Engineer: The target is a CdiI C-terminal domain-containing protein from Actinokineospora bangkokensis: MSTAHWQPQDYRNSWALALRELLAAEVVDSCLVTSITEPAMSNFISCWPLYRRGEKVHVQEALIFLDVLEVPFDEHRPWLSVRPRRTVSEDGLAISEWVTSVGDVREFARTLGTAEGGEVDDGLREDLRG

The starting design is this 91-residue minibinder: NNSISFSQALSSIRLIMENLDEEDFQVFLGFLPNLYEVLFGNLPEDPEKVEKEGDKIFDRLEKRLKEKGKTEALETAKELRKAFKEKIRNN

A model of the two together, with the target as the first chain:
């Protein structure tokens, strides 16, 4: 057992960044890293990809295989290593997928940052607020 | 409403995760694929086996959380366990 990989707060912080990415655009892919171990000890990272398509968020369970990535895995932006959404595996079987809403995801995001007060400010930059 | 939402499940996972010591935290992470399969996936290959594994994991987590006085996390683990078992039963 090694703690050289992430602590609970690292997962929470990564999830917050992943949800910020997901909420930034109507069509975007993100992921929640669910297990990351010391790179010398594992060829893969476990995650729950989040595929946003408008108001729907499709959730899958997947592995990111480190040794086939064209660029090194970026722990601060894990969604860059997520494969495009597929609904059928290479074997022709349906890929297990859960569909939730952006509203549901936003509710969870609020629990990660209760100090934010749950405010979603579409005018993030000053030029949008009157 | 008896089903757990995605946000509720993730909030529960986060709270439990943050209140476990290192060894139990790693055990919980190893269980997450099974938890996903039951709560959000299609059907487990062997629901009795998955339920038995889940019971072992939740027994361990609840014992540790209780020993450490983590009352909110303990109640959350019990609620997540209930949702997990309800999904297996309704599968």
């Amino acid at each position: 057992m090694s703690t050289a990989h992430w602590q609970p707060q690292d997962y929470r912080n990564s999830w917050a960044l992943a949800l910020r990415e997901l909420l930034a655009a109507e069509v975007v892919d993100s992921c929640l890293v669910t297990s990351i171990t010391e790179p010398a000890m594992s060829n893969f990272i476990s995650c729950w990809p989040l595929y946003r398509r408008g108001e729907k968020v499709h959730v899958q369970e997947a592995l990111i295989f480190l040794d086939v990535l064209e660029v090194p895995f970026d722990e601060h932006r894990p969604w860059l290593s997520v494969r495009p959404r597929r609904t059928v595996s290479e074997d022709g079987l349906a890929i297990s997928e859960w569909v939730t809403s952006v509203g549901d995801v936003r509710e969870f995001a609020r629990t990660l940052g209760t100090a934010e007060g749950g405010e979603v400010d579409d005018g993030l930059r000053e030029d949008l607020r009157g | 409403n008896n089903s757990i939402s995605f946000s509720q499940a993730l909030s529960s996972i986060r709270l439990i995760m943050e209140n476990l010591d290192e060894e139990d935290f790693q055990v919980f992470l190893g269980f997450l694929p099974n938890l996903y399969e039951v709560l959000f996936g299609n059907l487990p290959e062997d629901p009795e086996k998955v339920e038995k594994e889940g019971d072992k994991i939740f027994d361990r987590l609840e014992k540790r959380l209780k020993e450490k006085g983590k009352t909110e996390a303990l109640e959350t683990a019990k609620e997540l366990r209930k949702a997990f078992k309800e999904k297996i039963r309704n599968n």

How does it sit?

Analyst: Structures and outcomes here are all computed, with binding predicted from modelled interfaces rather than measured. The binder's first helix lays Phe6, Leu10 and Ile13 against a hydrophobic surface that includes target Trp15, Trp48, Trp98 and Phe108. Its second helix runs from target His5 and Tyr11 across to the strands around Trp48.

Engineer: Assume Y36F is introduced in the binder. Is binding predicted to drop?

Analyst: Yes, sharply. Binder Tyr36 rests against target Trp48, Gln60 and Glu61 and hydrogen-bonds to the Val59 backbone. Phenylalanine lacks the hydroxyl, which may matter in this design, but the variant has no reliable pose to inspect.

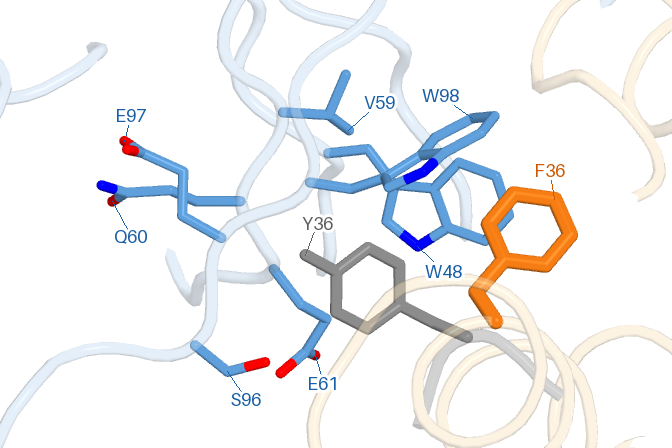
Y36F overlaid on the earlier pose near target Trp48 and Val59, with the old side chain gray, the new one orange and target residues blue. Dashes in these pictures mark polar contacts in a single prediction; the description keeps to bonds found in a majority of the models.

Engineer: Would E22S/P33Y/N42L be a gain or a loss?

Analyst: A large predicted loss, with no dependable pose. Binder Glu22 and Pro33 only graze the target, and Asn42 bonds to target Ser96 through its backbone, which leucine could also do. Those contacts don't explain the result.

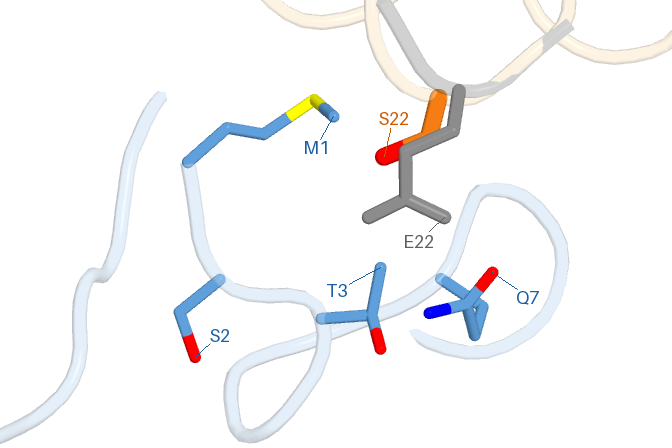
E22S overlaid on the earlier pose near target Gln7.

Engineer: Judge F6Q: does binding drop?

Analyst: Yes, it drops steeply in the prediction, and the placement becomes uncertain. Binder Phe6 nestles among target Trp48, Leu50, Val59, Trp98 and Thr100. A polar amide is probably a poor filler for that greasy pocket.

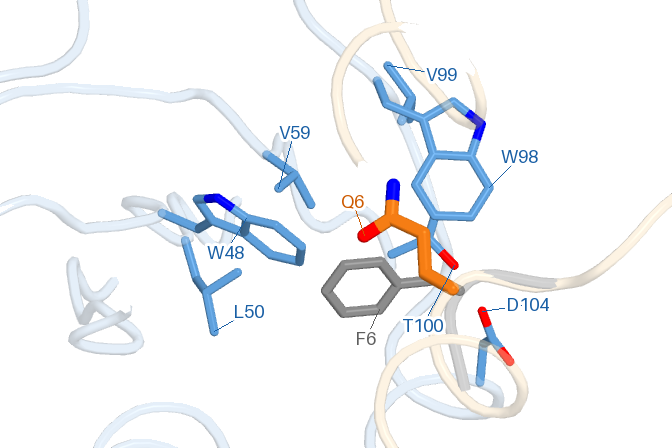
F6Q overlaid on the earlier pose among target Trp48, Leu50 and Trp98.

Engineer: Does binding get worse or better with M17L?

Analyst: Much worse, most likely, and no clear pose emerges. Binder Met17 lies against target Pro8 and Tyr11. Leucine is also hydrophobic, but shorter and branched, so reach or shape may be the problem.

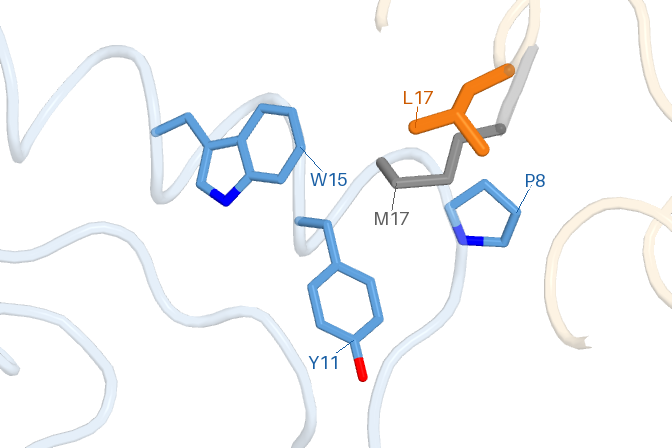
M17L near target Pro8, Tyr11 and Trp15.

Engineer: Assume E22D/F25L/Y36F goes in. Is a drop predicted?

Analyst: Yes, a large one, without a trustworthy pose. The mutations shrink binder Phe25, which covers target Gln7, Pro8 and Tyr11, and shorten Glu22. Y36F alone already does comparable harm, so this says little about the other two.

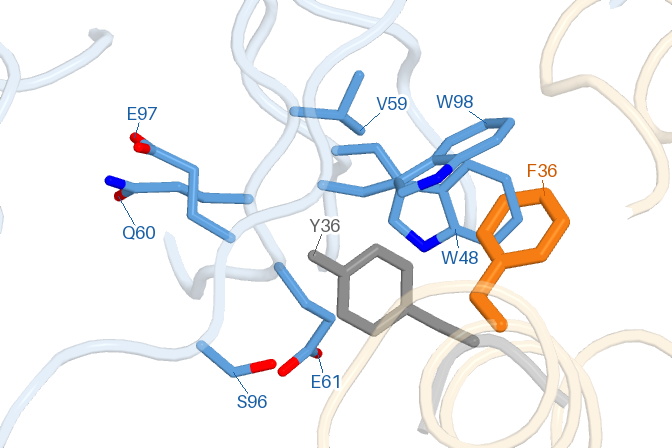
Y36F overlaid on the earlier pose near target Val59 and Glu61.

Engineer: Is E18M/E23V/P33I a gain or a loss?

Analyst: A heavy predicted loss, with the pose unresolved. Binder Glu18 forms a salt bridge with target Arg12 that methionine cannot make, while Glu23 and Pro33 have little or no target contact. The bridge is a plausible cause, though this trial doesn't isolate it.

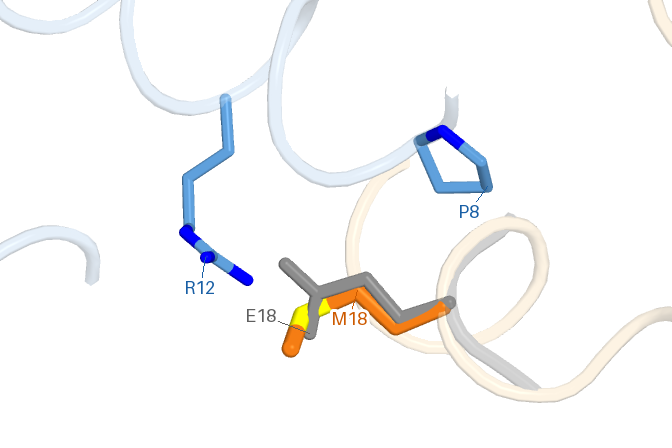
E18M overlaid on the earlier pose near target Pro8 and Arg12.

Engineer: Judge R14F/E23D/Y36F: does binding drop?

Analyst: Yes, the modelled binding plainly drops. Binder Phe14 removes a positive charge beside target Arg12 and spreads onto Tyr11, Trp15, Phe108 and Leu112. But Phe36 loses the bond to target Val59 and touches only Trp48 and Trp98, and binder Gln26 loses its bond to target His5. Asp23 makes no lasting contact.

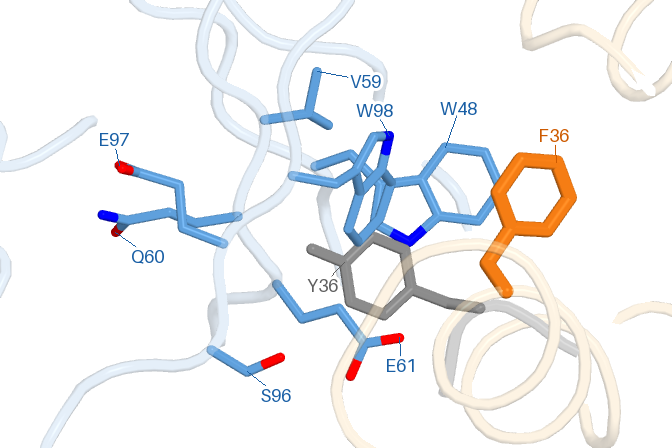
Y36F near target Trp48, Val59 and Trp98.

Engineer: Does binding get worse or better with A9F/Y36F/L39F?

Analyst: Better, most likely, and this becomes the incumbent. Binder Phe9 reaches target Trp48 and Trp98, where alanine made no steady contact. Phe36 lies against target Trp48, Val59, Gln60 and Glu61, while Phe39 stays off the target. The added aromatic packing may make the hydroxyl dispensable, though no single mutation can take the credit.

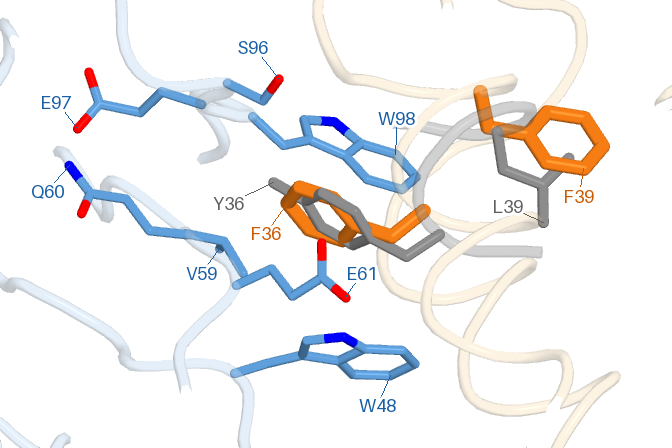
Y36F and L39F, with target Trp48, Val59 and Trp98.

Engineer: Assume I13V is added to that incumbent. Is binding predicted to drop?

Analyst: No, it's predicted to stay about level, so Ile13 stays. The shorter valine leaves target Trp48 and just brushes Trp15. Other binder side chains also cover Trp48, which may cushion the change.

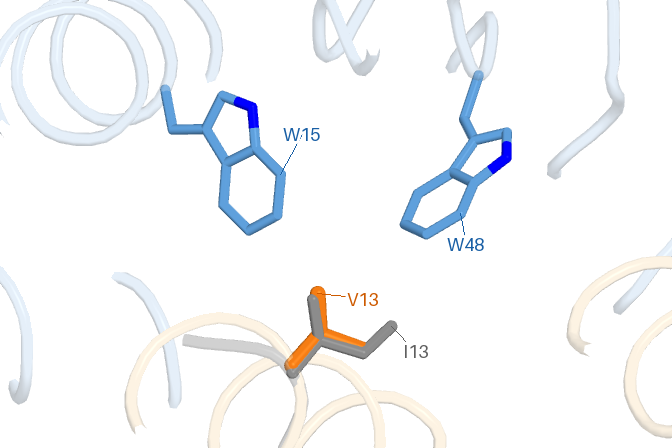
I13V near target Trp15 and Trp48.

Engineer: Would E22D/F25L/K49E be a gain or a loss?

Analyst: A predicted gain, and all three carry forward. Binder residue 22 trades a hydrogen bond to target Gln7 for one to His5. Leu25 keeps only target Pro8 from the phenylalanine's contacts, and Glu49 is away from the interface. The cause is unclear, but two mutations from an earlier losing trial suit this background.

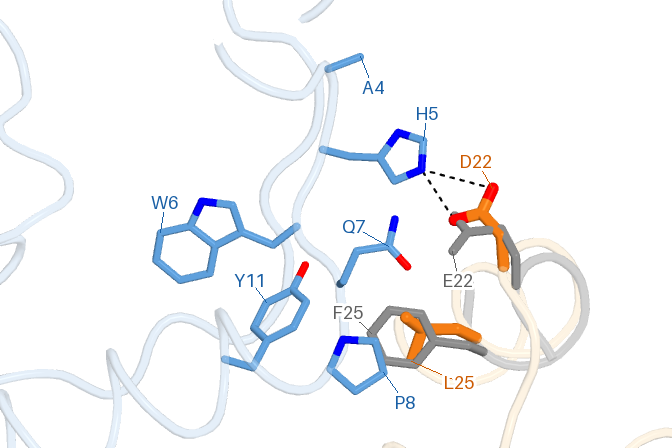
F25L and E22D near target His5, Gln7 and Pro8.

Engineer: Judge F6K/S7V/R14Q: does binding drop?

Analyst: Yes, the computed binding falls far, and no pose is convincing. Binder Lys6 would bring a charge into the hydrophobic pocket, my main suspect given F6Q. Ser7, beside target Asp104, and Arg14, beside target Arg12, change too, so the blame may be shared.

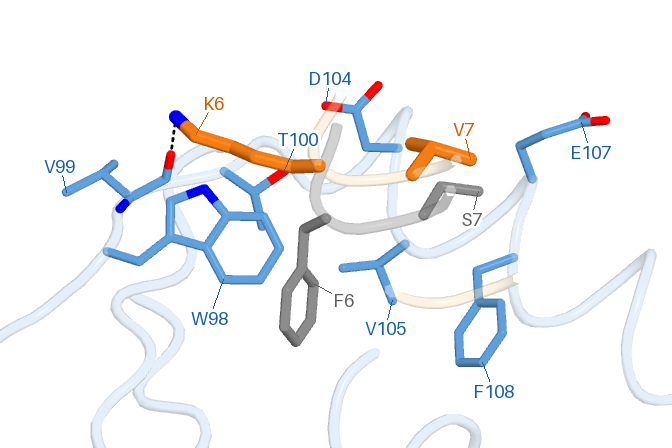
F6K and S7V near target Trp98, Thr100 and Asp104.

Engineer: Does binding get worse or better with L29P?

Analyst: Far worse, most likely. Binder Leu29 sits against target Tyr11 and Ser35, whereas proline touches only Met1. Besides giving up that packing, proline lacks a backbone NH and may distort the second helix.

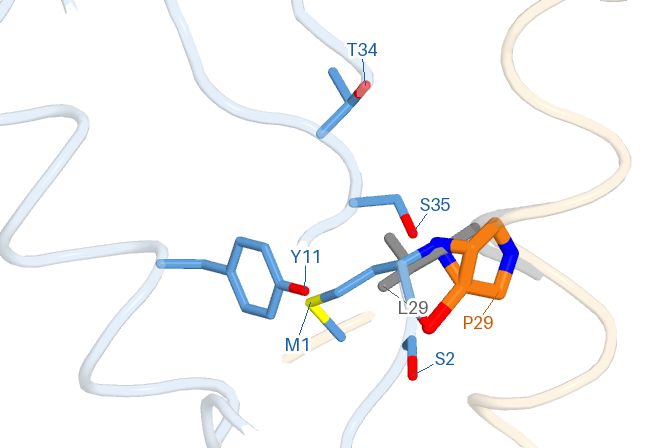
L29P near target Met1, Tyr11 and Ser35.

Engineer: Assume L10I/E37S/F40Y is introduced. Is a drop predicted?

Analyst: Yes, a large one, and the pose shifts. Binder Ser37 replaces a like-charge pairing with a hydrogen bond to target Glu61, and Tyr40 leaves Trp98 to bond with the Glu61 and Ser96 backbones. But Ile10 keeps only target Phe108, losing Trp15, Leu32 and Trp48, and binder Phe6 and Ser7 lose their backbone bonds to target Asp104. The new bonds apparently cannot repay the disruption along the first helix.

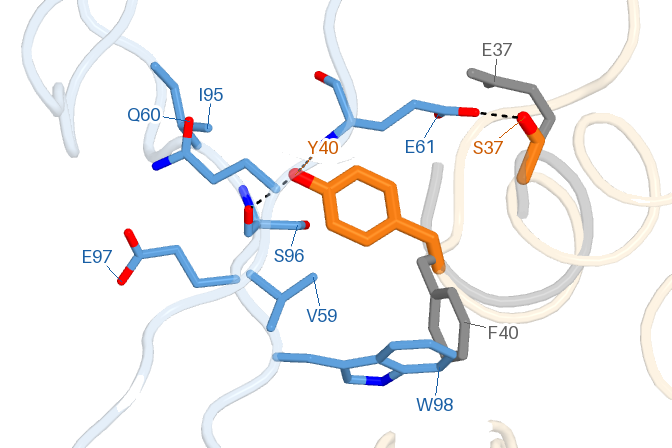
F40Y and E37S near target Glu61, Ser96 and Trp98, with the old binder overlaid on the new pose.

Engineer: Is F6R/E37Q/G41N a gain or a loss?

Analyst: A large predicted loss, with no settled placement. Binder Gln37 would remove a negative charge near target Glu61, and Gly41 only skims Ser96. Arginine at binder position 6 seems the likelier cause, as it again puts charge into the pocket.

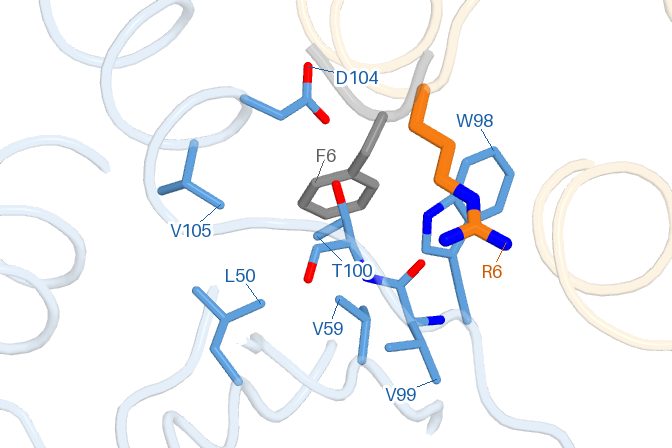
F6R overlaid on the earlier pose near target Leu50, Val59 and Trp98.

Engineer: Judge R14M: does binding drop?

Analyst: No, predicted binding climbs, making this the incumbent. Binder Arg14 holds a positive charge close to target Arg12. Methionine packs against Arg12 and Trp15 instead, and binder Glu18 also settles against Arg12. Swapping repulsion for a flexible hydrophobic contact probably explains the gain.

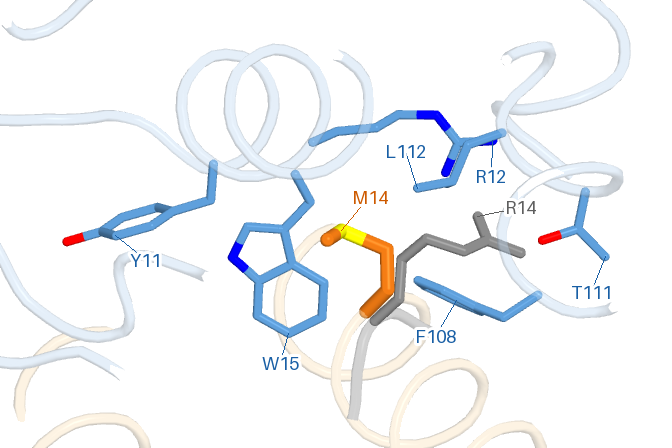
R14M near target Arg12, Trp15 and Phe108.

Engineer: Does binding get worse or better with M14W/D22N/L29H?

Analyst: Much worse, most likely. Binder Trp14 adds contact with target Tyr11 and Phe108, but neighbouring Ser11 and Glu18 lose packing, which suggests crowding. His29 keeps target Tyr11 and loses Ser35, while Asn22 loses an already faint contact. Their shares can't be separated.

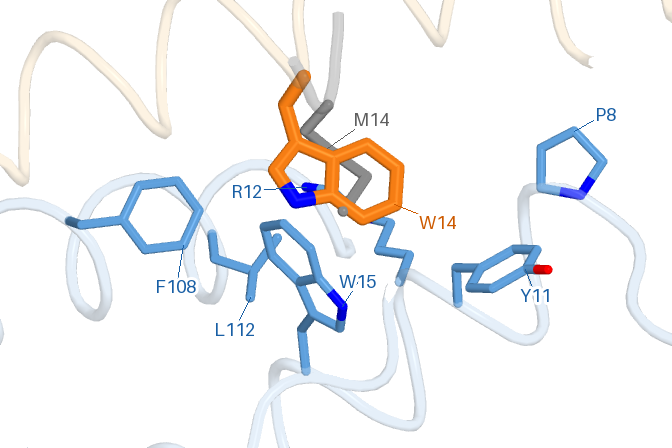
M14W near target Tyr11, Arg12, Trp15 and Phe108.

Engineer: Assume F6M/F9V/L10F goes in. Is binding predicted to drop?

Analyst: Yes, severely. Binder Met6 picks up target Val105 but loses Leu50 and Val59, Val9 no longer reaches Trp48, and Phe10 loses Trp15. All three remain hydrophobic, so shape seems to matter as well.

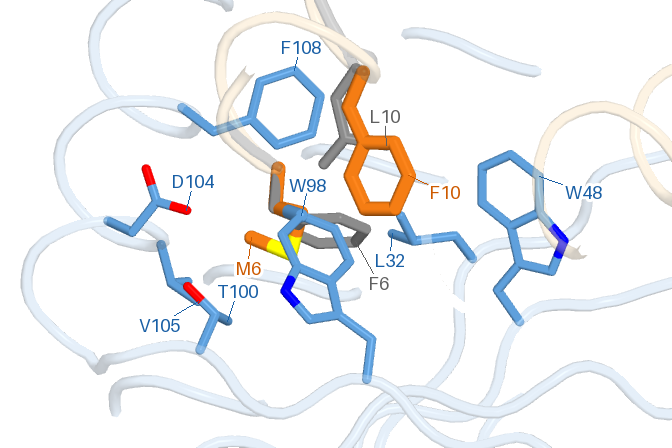
F6M and L10F near target Leu32, Trp48, Trp98 and Phe108.

Engineer: Would L29F be a gain or a loss?

Analyst: A clear predicted loss. Binder Phe29 touches target Met1 in place of Tyr11 and Ser35, and binder Leu32 comes off target Thr34. The ring probably fits poorly in the space leucine fills.

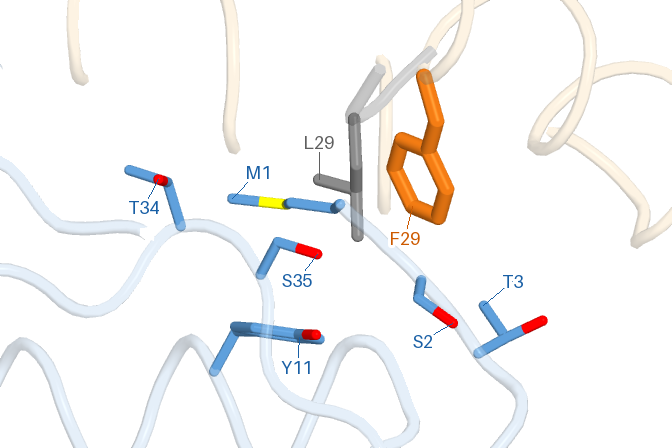
L29F near target Met1, Tyr11, Thr34 and Ser35.

Engineer: Judge F36W: does binding drop?

Analyst: No, it holds about steady in the prediction, so Phe36 stays. Binder Trp36 keeps target Trp48, Val59, Gln60 and Glu61 and adds Trp98. There seems to be room for a larger ring, but little reward.

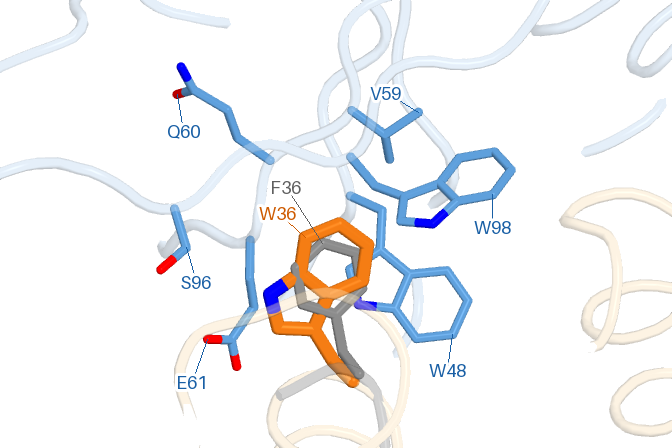
F36W near target Trp48, Val59 and Trp98.

Engineer: Which design comes out best overall?

Analyst: The incumbent carrying A9F/R14M/E22D/F25L/Y36F/L39F/K49E, predicted to bind far better than the start, with a confidently modelled interface: NNSISFSQFLSSIMLIMENLDDEDLQVFLGFLPNLFEVFFGNLPEDPEEVEKEGDKIFDRLEKRLKEKGKTEALETAKELRKAFKEKIRNN

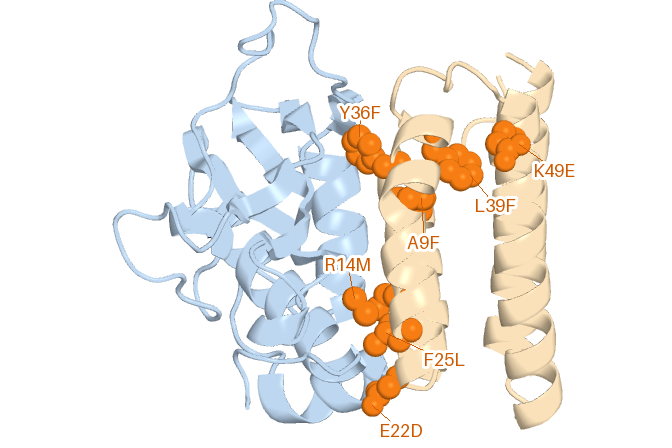
The final complex, with the target pale blue, the binder pale orange and side chains that differ from the start as orange spheres.

Engineer: What does this target want from a binder?

Analyst: The predictions favor closely fitted hydrophobic side chains on both helices. On the first, that means Phe6 in the pocket of target Leu50, Val59, Trp98 and Thr100, Phe9 on Trp48, and Leu10 among Trp15, Leu32, Trp48 and Phe108. The backbones of binder Phe6 and Ser7 bond to target Asp104. Around target Tyr11, Arg12 and Trp15, the preference is for flexible, uncharged Met14 and Met17, with Glu18 supplying a salt bridge.

On the second helix, they favor Leu29 against target Tyr11 and Ser35, an aromatic at 36 over Trp48, and Phe40 on Trp98. Position 13 tolerates valine and position 36 tryptophan, while dropping the Tyr36 hydroxyl pays only in combination with other mutations. The predictions argue against polar or charged side chains at binder position 6, positive charge beside target Arg12, leucine at 17, proline or a bulky ring at 29, and extra contacts that come at the expense of the first helix's fit.